# Reading a nanobody interface with an Hsp90 activator homolog

Our starting nanobody sits across strands and a helix of its target, the Activator of Hsp90 ATPase homolog 1-like protein from Bacteroidota. CDR1 rests on a strand, while CDR3 pairs with that strand's backbone and reaches the helix. All structures and outcomes here are computed, not measured.

Target: MADIKKKVIVDTDSEKTFRVFLQDLGNWWPKAYTWSQDQLVALKVNPIVNGFFTEIGPYGFQSDWGRITKIDDNSITFYWQIGPSRAPEPNPERASEVEISFNNENGYTKILLEHRNFSKHGTEGDTYEEMMASSEGWDYILATFVEYLLTKAP

Starting nanobody: QVQLQESGGGLVQAGGSLRLSCAASGRVVSLLPLGWFRQAPGKEREFVAAISSDGDSTKYVDSVKGRFTISRDNSKNTVYLEMNSLKPEDTAVYYCGAPVVENEDGSFNFIFNYWGQGTQVTVSS

A model of the two together, with the target as the first chain:
Amino acid sequence: MADIKKKVIVDTDSEKTFRVFLQDLGNWWPKAYTWSQDQLVALKVNPIVNGFFTEIGPYGFQSDWGRITKIDDNSITFYWQIGPSRAPEPNPERASEVEISFNNENGYTKILLEHRNFSKHGTEGDTYEEMMASSEGWDYILATFVEYLLTKAP
Amino acid sequence: QVQLQESGGGLVQAGGSLRLSCAASGRVVSLLPLGWFRQAPGKEREFVAAISSDGDSTKYVDSVKGRFTISRDNSKNTVYLEMNSLKPEDTAVYYCGAPVVENEDGSFNFIFNYWGQGTQVTVSS
Repeated sequence: MADIKKKVIVDTDSEKTFRVFLQDLGNWWPKAYTWSQDQLVALKVNPIVNGFFTEIGPYGFQSDWGRITKIDDNSITFYWQIGPSRAPEPNPERASEVEISFNNENGYTKILLEHRNFSKHGTEGDTYEEMMASSEGWDYILATFVEYLLTKAP
Repeated sequence: QVQLQESGGGLVQAGGSLRLSCAASGRVVSLLPLGWFRQAPGKEREFVAAISSDGDSTKYVDSVKGRFTISRDNSKNTVYLEMNSLKPEDTAVYYCGAPVVENEDGSFNFIFNYWGQGTQVTVSS
């Protein structure tokens, strides 16, 4: 089972790129790629080890996307606790893992994304990996981030 | 931001040759792979050829292999498509593009990419 490995190059310094990625998550993440859709209230990140990515939606809806396992000045690693059926997965033994790094390259940023351990999601892990690797998965999500980042001052 | 401008299209007889150019600008453009796509009337845009950022790797759709050559000159931020043995089915608007997102192996899906405005190639029989 292959891991997903994606690269994005942006003409923004790495500290700003990482900060915008996390702090503005609810502004740039595609709403169609949330449980709450058009009724999304917020996406929050508690940027510490064992902090969570959390979706806040209508009528008091609140659900975690995953728990942070590592974070430093230029990278974040977290469990992807959303199963193949798009249901929350509270058991981290059944979660895949995402690592994103923001690497300085002469004043621009190379973003590297790795999404691994899809077999942990069970028998549909291969199909889930194929969807997330496709043009409709991480490619779309990351392109939306880049479009948002371009609206920010240099 | 990456900006792309195609040129070199025109009318040519079957069996003839044409060279397309794509002038690229932007601080990071030399770090990106670049590609050519084409769209005939009423059809989906299709991949033609791509070249890696360093110029060492190329890829072609089967229908153009042996007839078309992609190359790049990073000192001029320009990509070329040399088209030989042209056929009427090569008639299309040709677009230059660059990806936003790449796979580790340098391949990419062309979604939310930077595109030029296109240049018309017409091959008469």

Numbering is sequential along each chain. Mutations are always in the binder, and each variant is built on and compared with the reference, the best design so far.

## R27E/N109D

Problem: R27 forms a salt bridge with target D11, and N109 hydrogen-bonds to target D139. Does predicted binding survive R27E/N109D intact?

Solution: No, it is predicted to weaken sharply, with no reliable pose. Both mutations put an acid beside a target aspartate, so repulsion is a likely cause.

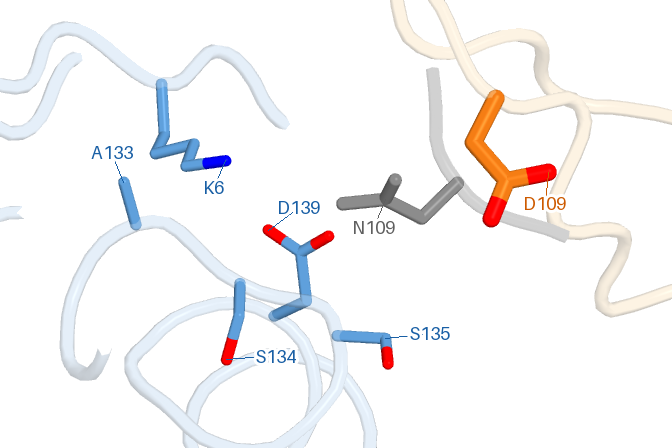
N109D overlaid on the reference pose near target S135 and D139, with the old side chain gray, the new orange and target residues blue. The close-ups each come from a single predicted structure, whose polar contacts are dashed; the text follows the consensus of the predictions, so the two can differ.

## V28P/V101Y/E102T/I111V

Problem: V28 touches target I9, V101 nestles against target V8 and L142, E102 pairs backbones with target K7, and I111 meets target S135. Would you expect these mutations to destabilise the complex?

Solution: Yes, it is likely much less stable, and its arrangement is uncertain. Tyrosine may crowd the valine's site, or proline distort CDR1; neither effect is isolated.

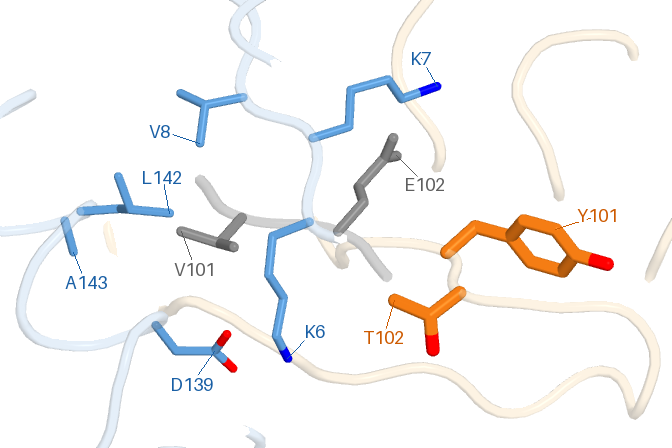
V101Y/E102T overlaid on the reference pose near target K7, V8 and L142.

## I111R/F112Y

Problem: I111 lies against target S135, and F112 against target Y140 and A143. Gain, loss, or wash?

Solution: A predicted gain, and our new reference. R111 forms a salt bridge with target E136 and hydrogen bonds with target S135 and D139. Binder Y112 has no lasting contact, and binder N109 loses its hydrogen bond. Arginine plausibly suits this acidic patch, though the mutations arrive together.

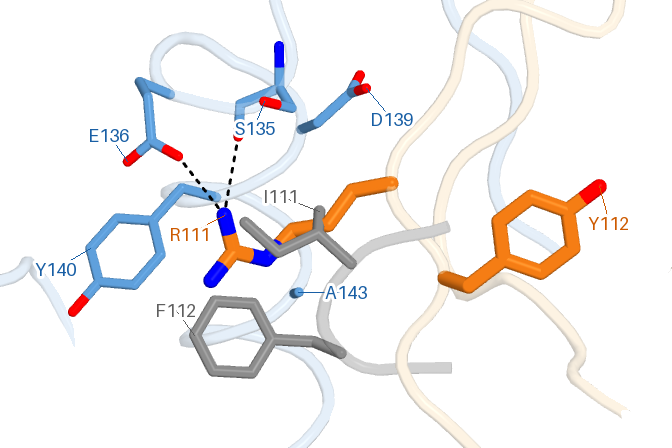
I111R/F112Y beside target S135, E136, D139 and Y140.

## L31M/E104Q

Problem: L31 touches target I9, and E104 pairs backbones with target K5. Does modelled binding hold up?

Solution: No, it is predicted to weaken. Yet M31 adds target Y108, Q104 adds hydrogen bonds to the backbone of target K6 and L113, and binder N109 regains target D139. The contacts do not explain this loss.

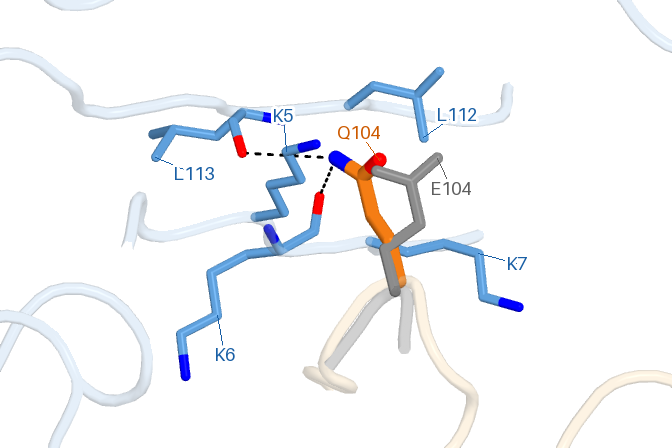
E104Q near target K5, K6, L112 and L113.

## V100Y/R111L

Problem: V100 rests on target A143 and V146, while R111 pairs with target E136. Should this variant destabilise the complex?

Solution: Yes, severely in the prediction, which finds no dependable placement. Leucine cannot keep the salt bridge, which may contribute, but this pair alone cannot apportion blame.

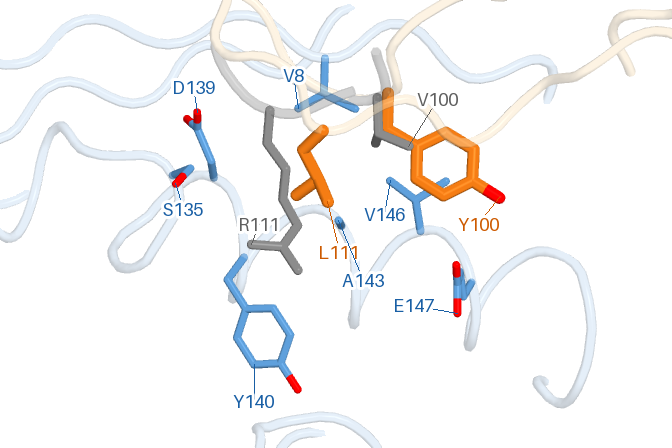
V100Y/R111L near target S135, D139, A143 and V146.

## V28S/V100I/R111Y/Y114L

Problem: V28 touches target I9 and Y108, V100 sits on the helix, R111 engages target E136, and Y114 grazes target V146 and L150. Gain, loss, or wash?

Solution: A large predicted loss, without a trustworthy pose. Giving up both nonpolar packing at binder position 28 and the charge at 111 is a plausible cause.

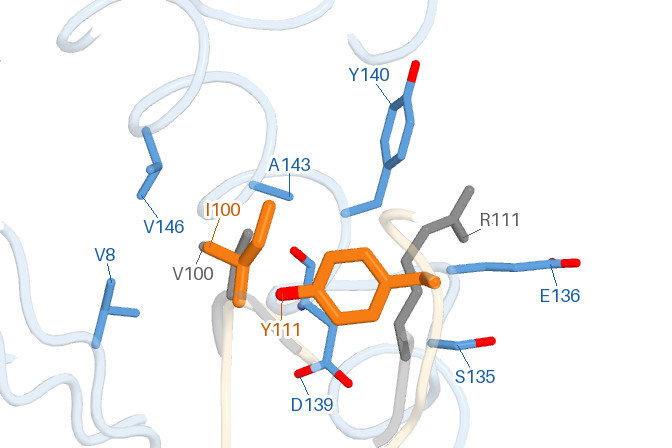
R111Y/V100I near target E136, D139, A143 and V146.

## L31P/Y114N

Problem: L31 leans on target I9, and Y114 brushes target V146 and L150. Does predicted binding come through intact?

Solution: No, it is expected to fall steeply, and the pose is unresolved. Proline may bend CDR1 away from the strand, while losing the tyrosine may deprive CDR3 of support.

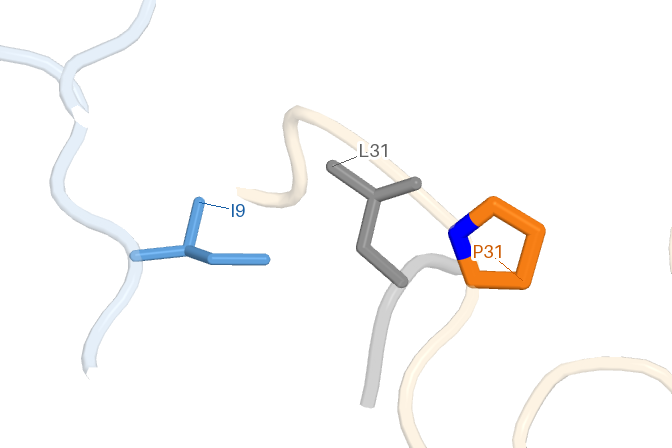
L31P overlaid on the reference pose beside target I9.

## R27K/V101F

Problem: R27 pairs with target D11, and V101 fits among target K6, V8, D139 and L142. Would you expect a less stable complex?

Solution: Yes, likely far less stable, with no convincing pose. Lysine keeps the charge but lacks arginine's broad hydrogen-bonding head, and phenylalanine may be too bulky. Either could matter.

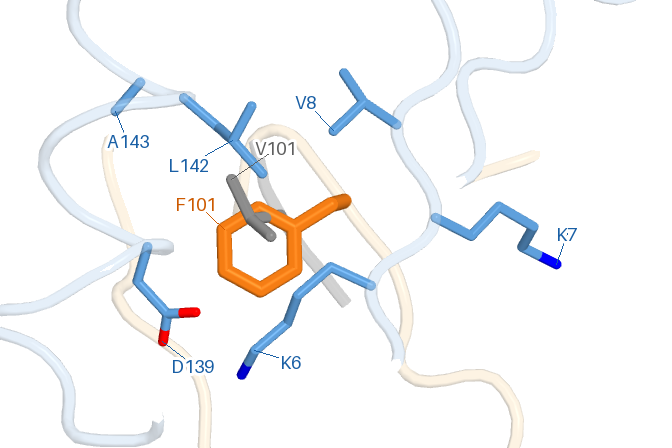
V101F among target K6, V8, D139 and L142.

## V28I/V100Y

Problem: V28 contacts target I9 and Y108, and V100 contacts target A143 and V146. Quick check: gain, loss, or wash?

Solution: A predicted gain, so both mutations join the reference. I28 additionally reaches target V10 and D11. Y100 extends along the helix to target L150 and hydrogen-bonds to target E147. Binder R27 and N109 also gain hydrogen bonds. Fuller surface coverage probably helps, and the earlier V100Y/R111L loss now points more toward R111L.

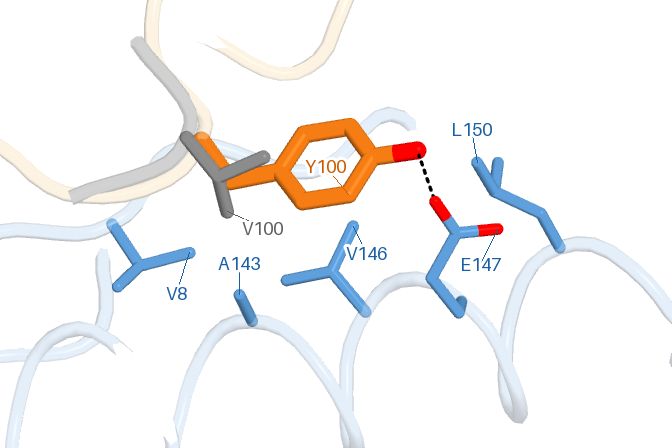
V100Y beside target A143, V146, E147 and L150.

## R27S/V101F

Problem: R27 holds target D11 and the backbone of target N106 and G107, while V101 sits between strand and helix. Does modelled binding survive?

Solution: No, it is predicted to weaken greatly. S27 hydrogen-bonds to target D11 but loses the salt bridge and backbone bonds. F101 trades target K6 for A143, and binder E104 gains a salt bridge to target K5. V101F is again suspect, though both its appearances also remove R27.

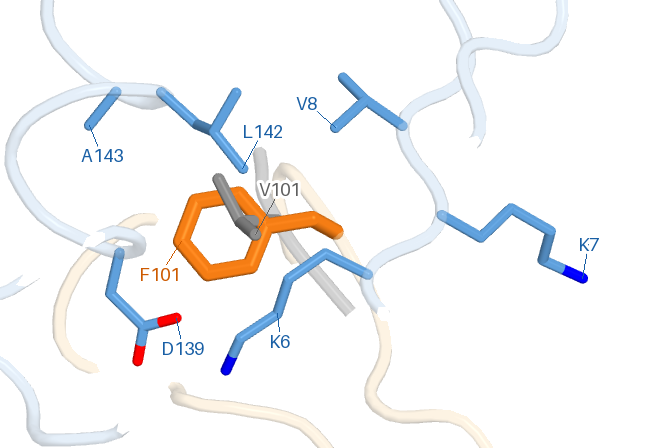
V101F near target V8, D139, L142 and A143.

## L31K/L34M/Y100A/N113G

Problem: L31 touches target I9 and Y108, L34 has no regular partner, Y100 covers the helix, and N113 skims target A143. Is the complex likely to be destabilised?

Solution: Yes, heavily, by prediction. K31 loses target I9, A100 only grazes the strand, and M34 and G113 make no stable contact. Lost packing on both helix and strand is the likely cost.

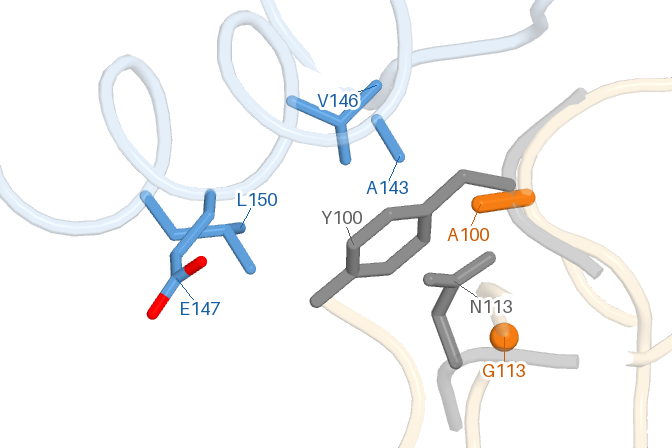
Y100A/N113G near target A143, V146, E147 and L150.

## L31I/L32Y/E104Y/R111W

Problem: L31 and, lightly, L32 touch target I9. E104 pairs backbones with target K5, and R111 bridges to target E136. Gain, loss, or wash?

Solution: A large computed loss, leaving the placement in doubt. Tryptophan removes the salt bridge, and the new aromatic rings may be hard to accommodate.

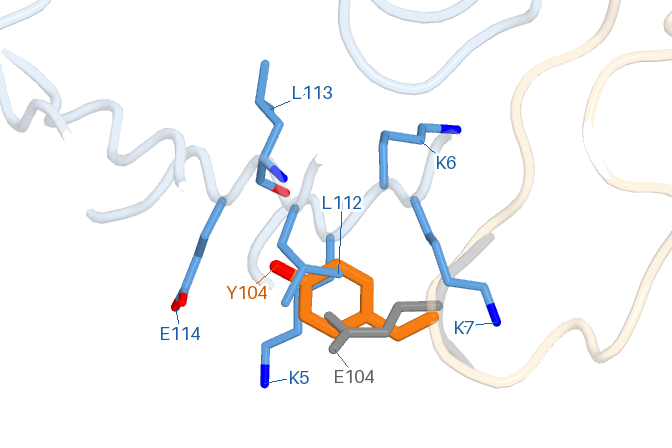
E104Y near target K5, K6, K7 and L112.

## R27S/L31F/L32M/Y114P

Problem: R27 pairs with target D11, L31 and L32 lie by target I9, and Y114 rests on target L150. Does predicted binding withstand these mutations?

Solution: No, it is expected to drop sharply, and no credible pose emerges. Serine gives up the charge pair and proline may distort the base of CDR3, although the leucine replacements could also contribute.

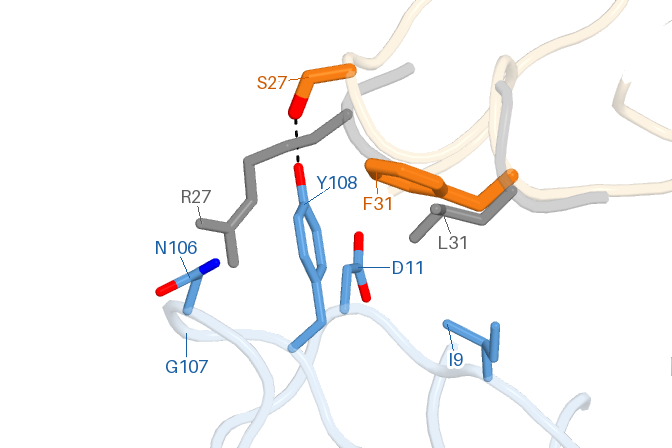
R27S/L31F near target I9, D11 and Y108.

## P33D/L34M/D56G/S57R

Problem: P33 and L34 in CDR1, and D56 and S57 in CDR2, make no persistent target contact. Would you expect mutating them to destabilise the complex?

Solution: No, it is likely stabilised, and this variant becomes the reference. The new residues also stay off the target, but binder E104 gains a salt bridge with target K7. An indirect effect on loop shape is possible, with no single mutation identifiable as the cause.

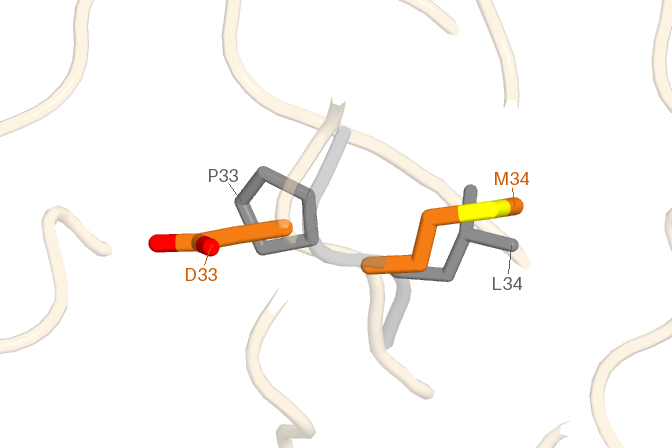
P33D/L34M, with no target residue close enough to draw.

## N103L/N109R

Problem: N103 hydrogen-bonds to target K6, and N109 to target D139. Gain, loss, or wash?

Solution: A large predicted loss. L103 touches target K6 without the hydrogen bond, R109 finds no steady partner, and binder E104 loses its salt bridge. Short polar side chains seem to fit here, and a nearby acid does not guarantee arginine a partner.

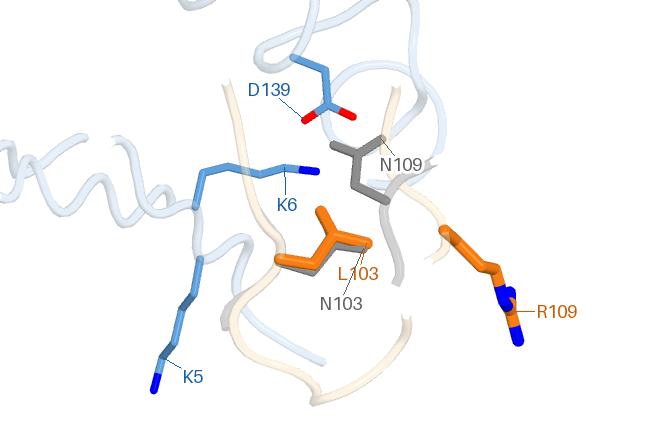
N103L/N109R near target K5, K6 and D139.

## The resulting design

The best design carries V28I/P33D/L34M/D56G/S57R/V100Y/I111R/F112Y. It is predicted to bind far better than the start, with a confidently modelled interface.

Final nanobody: QVQLQESGGGLVQAGGSLRLSCAASGRIVSLLDMGWFRQAPGKEREFVAAISSDGGRTKYVDSVKGRFTISRDNSKNTVYLEMNSLKPEDTAVYYCGAPYVENEDGSFNFRYNYWGQGTQVTVSS

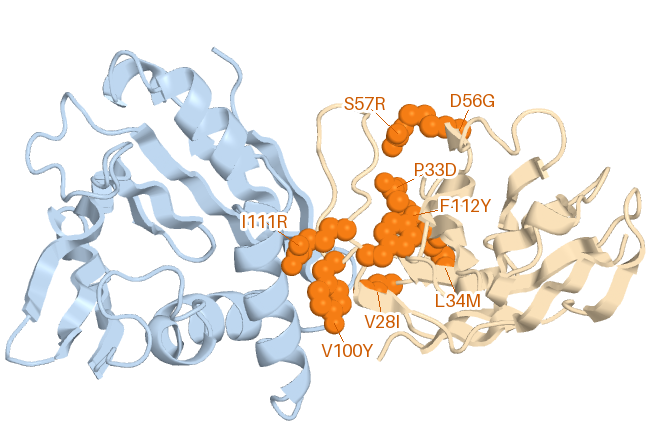
The final complex, target pale blue and binder pale orange, with side chains that differ from the start as orange spheres.

## What this target wants

In CDR1, the predictions favour arginine at 27 facing target D11, with aliphatic I28 and L31 over target I9 and Y108. In CDR3, they favour tyrosine at 100 along the helix, compact valine at 101 between helix and strand, and arginine at 111 facing target E136. Binder E102 and E104 pair with the strand's backbone and complement target K7, while binder N103 and N109 supply hydrogen bonds.

The predictions disfavour variants that put acids opposite target D11 and D139, place rings at binder position 101, replace either contact arginine, or introduce proline at contacting positions. Since every variant combines mutations, these preferences remain inferences.